Designing a nanobody against MfpA

The target is MfpA, a pentapeptide repeat protein from Chryseobacterium, and the binder is a 125-residue nanobody. Every structure and binding effect described here comes from computation, not measurement.

Target sequence: MKRTIFEDCILSEVDFSDAILAESSFLNCDLNGSIFNNTNLEKADFRTSFNYSIDPTVNRIKKAKFSIEGSKGLLDKFDIEIY

Starting nanobody: QVQLQESGGGLVQAGGSLRLSCAASGRTFSIESMGWFRQAPGKEREFVATILWDTGVKYYTDSVKGRFTISRDNAKNTVYLQMNSLKPDDTAVYYCAASEDNNLIFRYNDPKLYWGQGTQVTVSS

Here is the predicted structure of the unmutated complex.
């Protein structure tokens, strides 16, 4: 399987919908405003990336890696406040 | 080398739709990304959209977001631009571009881009 590596990227407002990104790495990337819908992110690595919003119910995120601080981006669907 | 051939341009009323196609031939295995530019009379060639060939990641210029959809068919070495809700301001010659680099945003003056010949899109009011 081909691994895609995004490193030190400003990936603002990028459309990742329907993309095949299993085992990809997002190393120190700013993902503000980027769209993930029906995206294959199995085993993808987001641990050093930030500002992402990824709805777990409409994306494949099995075994994907997130930092604790960034994991709030998985909850944006619920419109909650986290401090 | 890579050769690109656009098709699907034409005349359409405002609010209408057109679908552009761009078929790649030659050394197509080297293509990492493809995209579209457009150029209206008297204006610079402007970036419209890009798709990464293997992953399907897409990027659009602001003025077409929500109206245009880029897609590809890897088996046919073809990229498409579905243009909906067309406006007179969308009138331009549309050019297909391809890169051997995995670039999400193309610059019109990049000497490494391959270019098609262009197809005219005219949107009447």
């Amino acid at each position: 399987m081909k691994r895609t590596i995004f490193e030190d990227c400003i990936l603002s407002e990028v459309d990742f919908s329907d993309a095949i990104l299993a085992e990809s790495s997002f190393l120190n990337c700013d993902l503000n405003g980027s769209i993930f819908n029906n995206t294959n992110l199995e085993k993808a690595d987001f641990r050093t990336s930030f500002n992402y919003s990824i709805d777990p119910t409409v994306n494949r995120i099995k075994k994907a890696k997130f930092s604790i601080e960034g994991s709030k981006g998985l909850l944006d669907k619920f419109d909650i406040e986290i401090y | 080398q890579v050769q690109l051939q656009e098709s699907g341009g034409g005349l359409v009323q405002a609010g209408g739709s057109l679908r552009l196609s761009c078929a790649a031939s030659g050394r197509t295995f080297s293509i990492e990304s493809m995209g579209w530019f457009r150029q209206a009379p008297g204006k610079e060639r402007e970036f419209v959209a890009t798709i990464l060939w293997d992953t399907g990641v897409k990027y659009y210029t602001d003025s077409v977001k929500g109206r245009f959809t880029i897609s590809r068919d890897n088996a046919k070495n073809t990229v498409y631009l579905q243009m909906n809700s067309l406006k007179p301001d969308d009138t331009a010659v549309y050019y297909c571009a391809a890169s051997e680099d995995n670039n999400l945003i193309f610059r019109y003056n990049d000497p490494k881009l391959y270019w098609g010949q262009g197809t005219q899109v005219t949107v009447s009011s």

Residues are numbered sequentially along each chain, not by an antibody scheme. The starting design sits mainly on target loops, through CDR2. Its T55 and K58 form backbone hydrogen bonds with target I20 and D15, while V57 and Y59 pack alongside. L104 in CDR3 rests on target V14. E32 and K65 make salt bridges with target K2 and E13, respectively, though the binder's D62 also lies near that negatively charged E13.

Each candidate applies swaps to the nanobody and is compared with the incumbent, the best design so far.

Candidate 1. Swapping T to W at position 55, V to Y at 57 and L to V at 104 is expected to give a much weaker binder. T55 and V57 both pack against target L21, and two large rings may crowd that patch. No reliable pose emerges, so the new contacts are unknown.

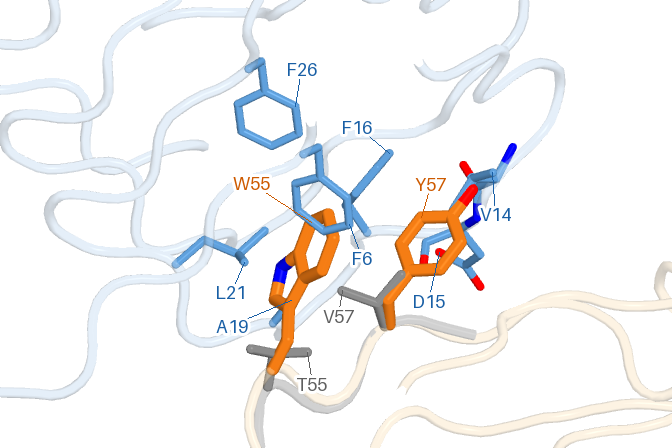
Swaps at 55 and 57 overlaid on the incumbent's pose near target F16 and L21, with old side chains gray, new ones orange and target residues blue. The close-ups each come from a single predicted structure, whose polar contacts are dashed; a bond that most other predictions lack is treated as absent in the text.

Candidate 2. With E to G at position 32 and L to R at 104, a much weaker binder is expected. Glycine cannot keep the salt bridge to target K2, and arginine brings charge to a nonpolar contact with target V14. Either could explain why the placement becomes uncertain.

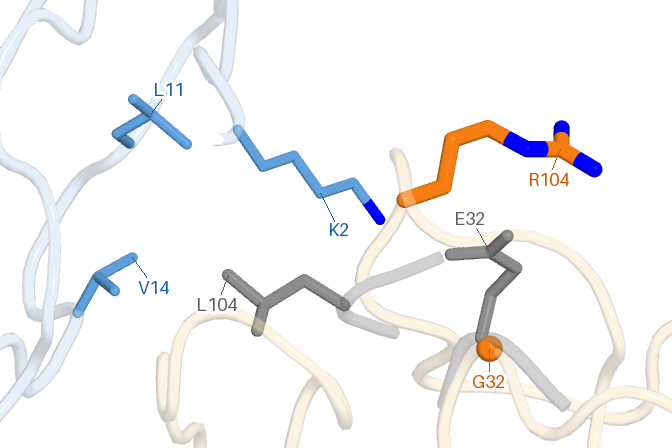
Swaps at 32 and 104 overlaid on the incumbent's pose, with target K2, L11 and V14.

Candidate 3. G to N at position 56, V to H at 57 and L to Y at 104 make a binder predicted to be far weaker. G56 only grazes target S17 and A19, but the other swaps put larger, more polar groups into hydrophobic contacts. That mismatch may be why no dependable pose results.

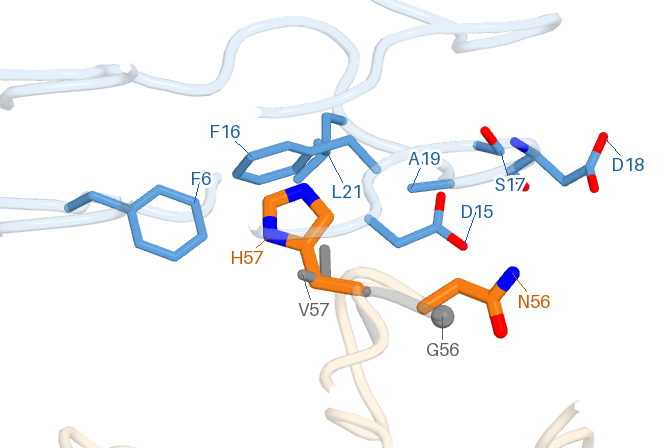
Swaps at 56 and 57 overlaid on the incumbent's pose, with target F16, S17, A19 and L21.

Candidate 4. This one carries D to S at position 54 and K to Q at 58, and is expected to bind much more weakly. D54 just brushes target K2, whereas K58 lies against target D15 and hydrogen-bonds to the backbone of target S17. Losing a positive charge beside that aspartate plausibly contributes to the unsettled pose.

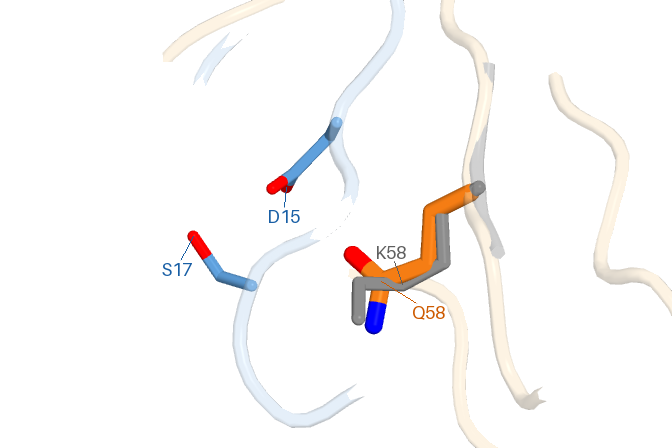
The swap at 58 overlaid on the incumbent's pose, with target D15 and S17.

Candidate 5. After Y to N at position 59 and L to K at 104, the expectation is a far weaker binder. Both original residues pack on target V14, and Y59 also covers target E13. Short asparagine and charged lysine probably replace that surface poorly, and the complex has no well-defined arrangement.

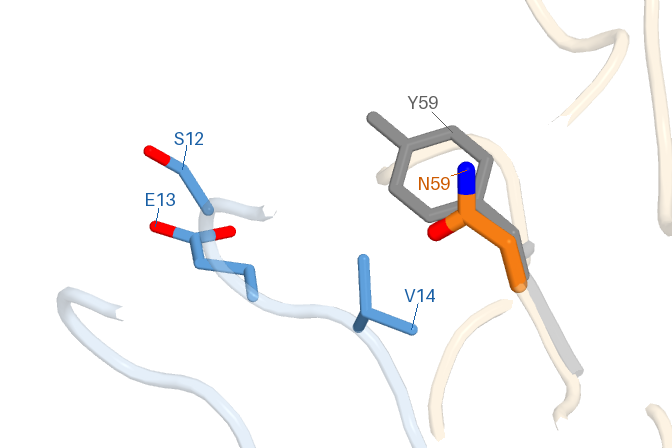
Y to N at position 59, with target S12, E13 and V14.

Candidate 6. Three CDR3 swaps, N to S at position 102, Y to N at 108 and D to N at 110, give a much weaker predicted binder. None of the original residues touches the target steadily, so contacts do not explain the loss of a reliable pose.

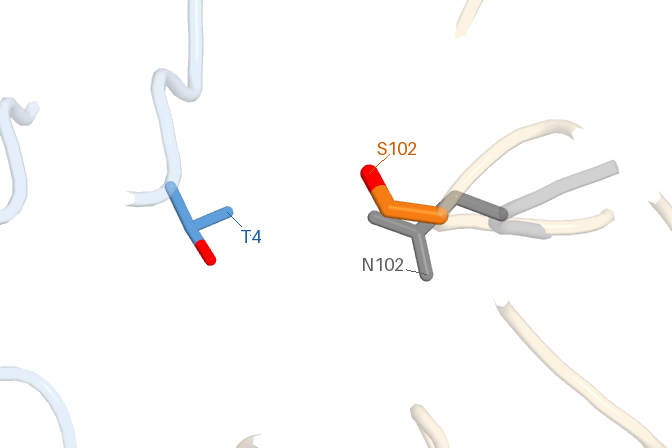
N to S at position 102, with target T4.

Candidate 7. D to E at position 54 and I to F at 105 are expected to make a stronger binder. E54 grazes target K2 just as D54 does. I105 has no lasting contact, but F105 packs on target L11 and V14. The ring's reach onto this hydrophobic patch is the likelier source of the gain, though the swaps are not separated. Both enter the new incumbent.

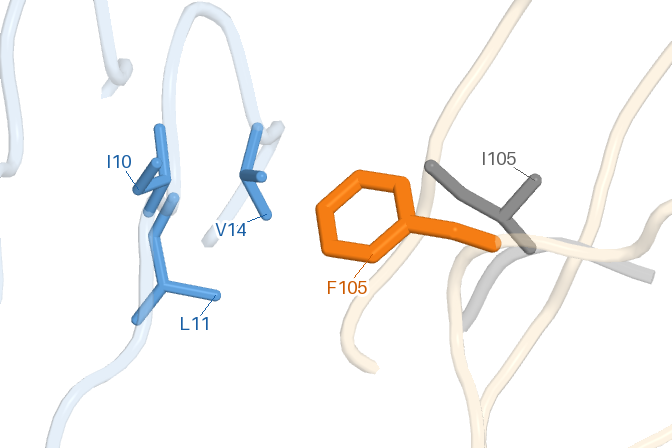
I to F at position 105, with target I10, L11 and V14.

Candidate 8. Changing E to P at position 54 and K to T at 58 leaves a binder expected to be much weaker, with no trustworthy pose. Threonine lacks lysine's length and charge beside target D15, and proline may distort CDR2.

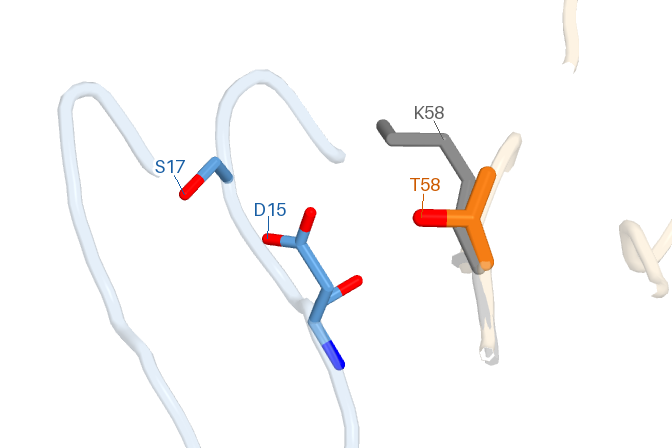
The swap at 58 overlaid on the incumbent's pose, with target D15 and S17.

Candidate 9. For V to W at position 57 with Y to K at 59, the prediction is a far weaker binder. Tryptophan may be too bulky for valine's place against target F16 and L21. Lysine could in principle pair with target E13, but it sacrifices the aromatic packing, and no firm pose appears.

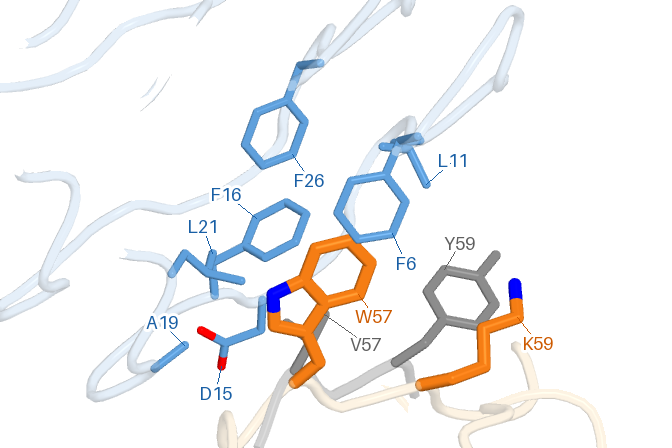
Swaps at 57 and 59, with target D15, F16 and L21.

Candidate 10. G to P at position 56 and Y to T at 59 are expected to weaken binding greatly. Proline restricts the backbone where G56 skims target A19, and threonine offers much less surface to target E13 and V14. Either might account for the uncertain placement.

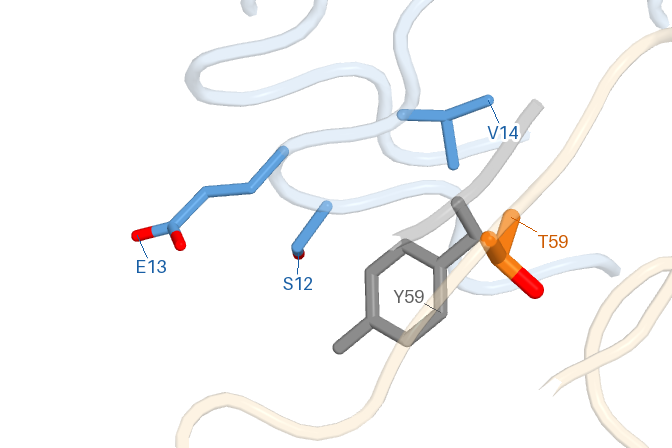
Y to T at position 59, with target S12, E13 and V14.

Candidate 11. With Y to R at position 59 and F to R at 105, the candidate is expected to be a much weaker binder. Neither arginine holds a steady contact, even with target E13 available. The packing of both rings on target L11, E13 and V14 is gone, suggesting that this surface prefers aromatic cover to added charge.

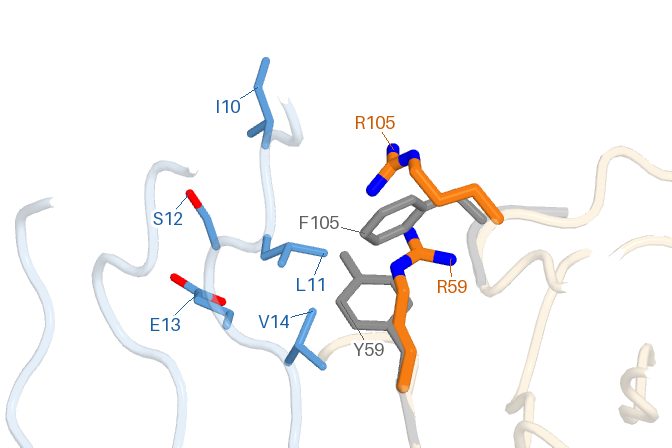
Arginine swaps at 59 and 105, with target L11, E13 and V14.

Candidate 12. Y to M at position 59 and L to W at 104 yield a far weaker predicted binder, without a dependable pose. Both replacements are hydrophobic, so the packing around target V14 seems to depend on shape as well as nonpolar character.

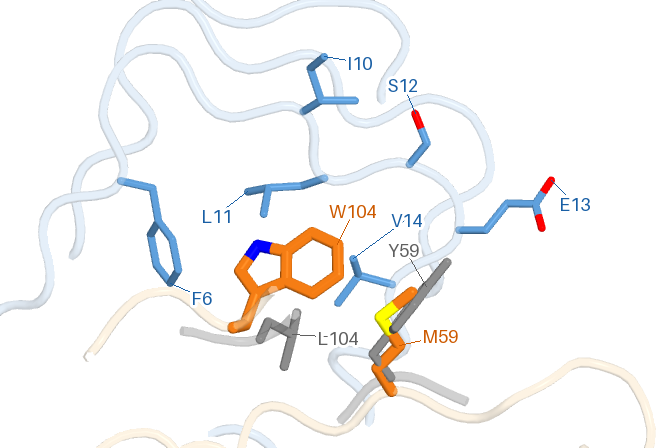
Swaps at 59 and 104, with target L11, E13 and V14.

Candidate 13. Returning F to I at position 105, along with Y to E at 108, is expected to give a weaker binder. Isoleucine loses the packing on target L11 and V14, while neither residue at 108 makes steady contact. This supports a role for the phenylalanine, although the added charge could also matter.

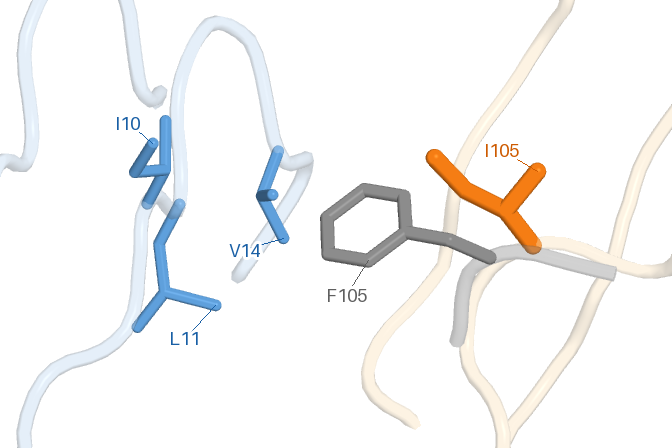
F to I at position 105, with target I10, L11 and V14.

Candidate 14. From T to P at position 55 and D to E at 101, a stronger binder is expected. P55 keeps threonine's backbone hydrogen bond to target I20 and its packing on target L21; position 101 has no stable contact before or after. Proline may hold CDR2 in a suitable shape, but unchanged contacts cannot establish that. This candidate becomes the incumbent.

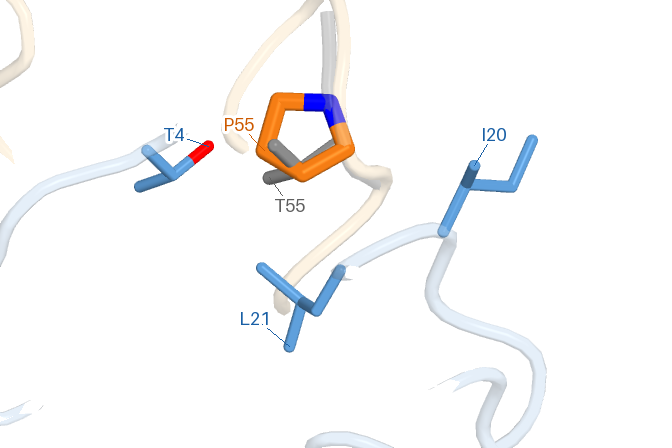
T to P at position 55, with target T4, I20 and L21.

Candidate 15. V to Y at position 57 and L to V at 104 produce a binder expected to be much weaker. These swaps repeat part of candidate 1, and the pose is unreliable even without tryptophan at 55. Excess bulk against target F16 and L21, or shorter reach toward target V14, could be responsible.

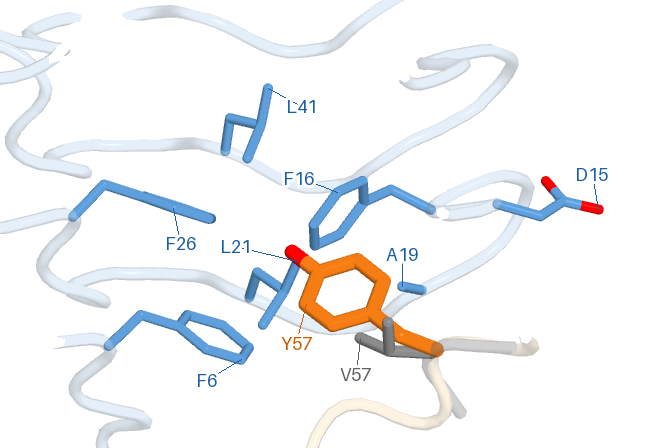
The swap at 57 overlaid on the incumbent's pose, with target F6, F16 and L21.

Candidate 16. I to L at position 31, W to L at 53 and Y to A at 108 are predicted to make a stronger binder. These positions, one in each CDR, have no steady target contact in either design, so the interface offers no direct explanation. All three swaps pass into the incumbent.

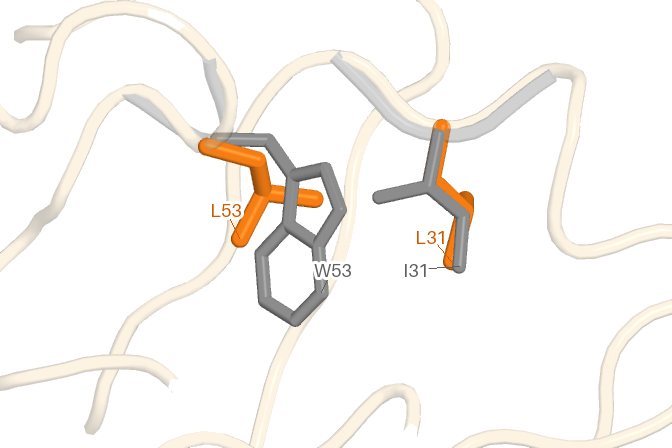
Swaps at 31 and 53, with no target residue close enough to be drawn.

Candidate 17. With P to A at position 55, V to E at 57 and Y to D at 59, expected binding is far weaker. One new carboxylate replaces the packing on target F16 and L21, and the other falls near acidic target E13. Burial of charge and repulsion are plausible reasons that no clear pose remains.

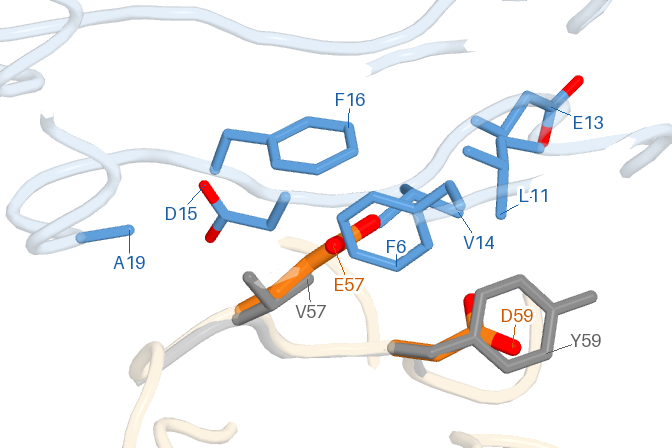
Swaps at 57 and 59 overlaid on the incumbent's pose, with target E13, V14 and F16.

Candidate 18. P to T at position 55, F to I at 105 and K to R at 112 give what is expected to be a much weaker binder. T55 preserves the contacts with target I20 and L21, but I105 loses the incumbent's packing on target L11. Position 112 makes no lasting contact either way. The result fits a benefit from P55 and F105 without isolating either.

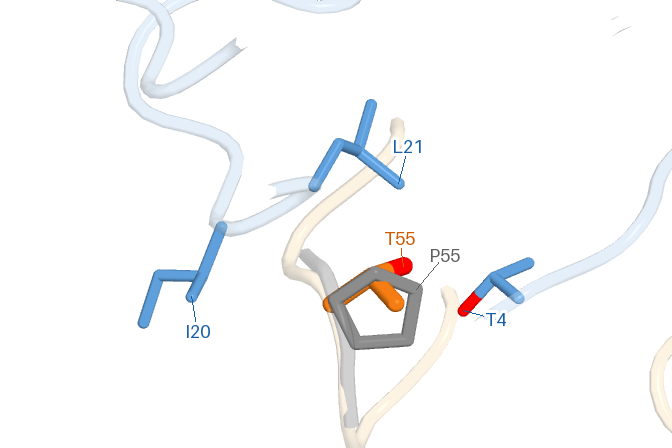
P to T at position 55, with target T4, I20 and L21.

The best design is candidate 16, which has a confidently modelled interface and is expected to be a much stronger binder than the start. It carries L31, L53, E54, P55, E101, F105 and A108.

Final nanobody: QVQLQESGGGLVQAGGSLRLSCAASGRTFSLESMGWFRQAPGKEREFVATILLEPGVKYYTDSVKGRFTISRDNAKNTVYLQMNSLKPDDTAVYYCAASEENNLFFRANDPKLYWGQGTQVTVSS

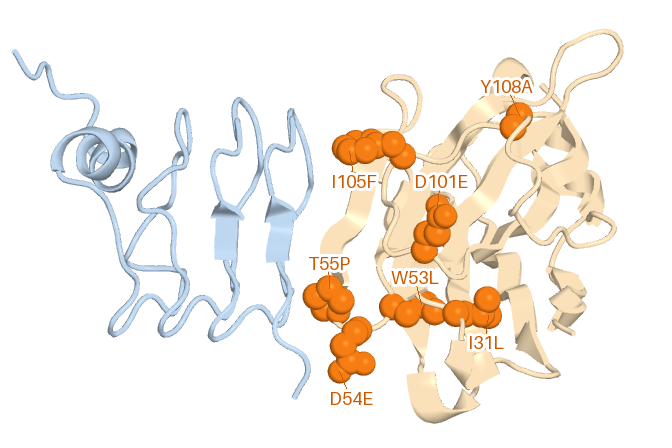
The final complex, with the target pale blue, the binder pale orange and side chains that differ from the start shown as orange spheres.

For this target, the predictions favor a CDR2 that keeps its backbone hydrogen bonds to target I20 and D15. Proline suits binder position 55, compact valine at 57 fits against target F16 and L21, lysine at 58 lies along target D15, and tyrosine at 59 covers target E13 and V14. Further hydrophobic packing comes from binder L52 on target F6, L104 on target V14 and F105 on target L11. The binder's E32 and K65 supply salt bridges to target K2 and E13.

The predictions disfavor bulk or charge at binder position 57, loss of the lysine at 58, loss of the rings at 59 and 105, and replacement of the leucine at 104. Every candidate combines swaps, so these preferences are inferred from patterns rather than established one position at a time.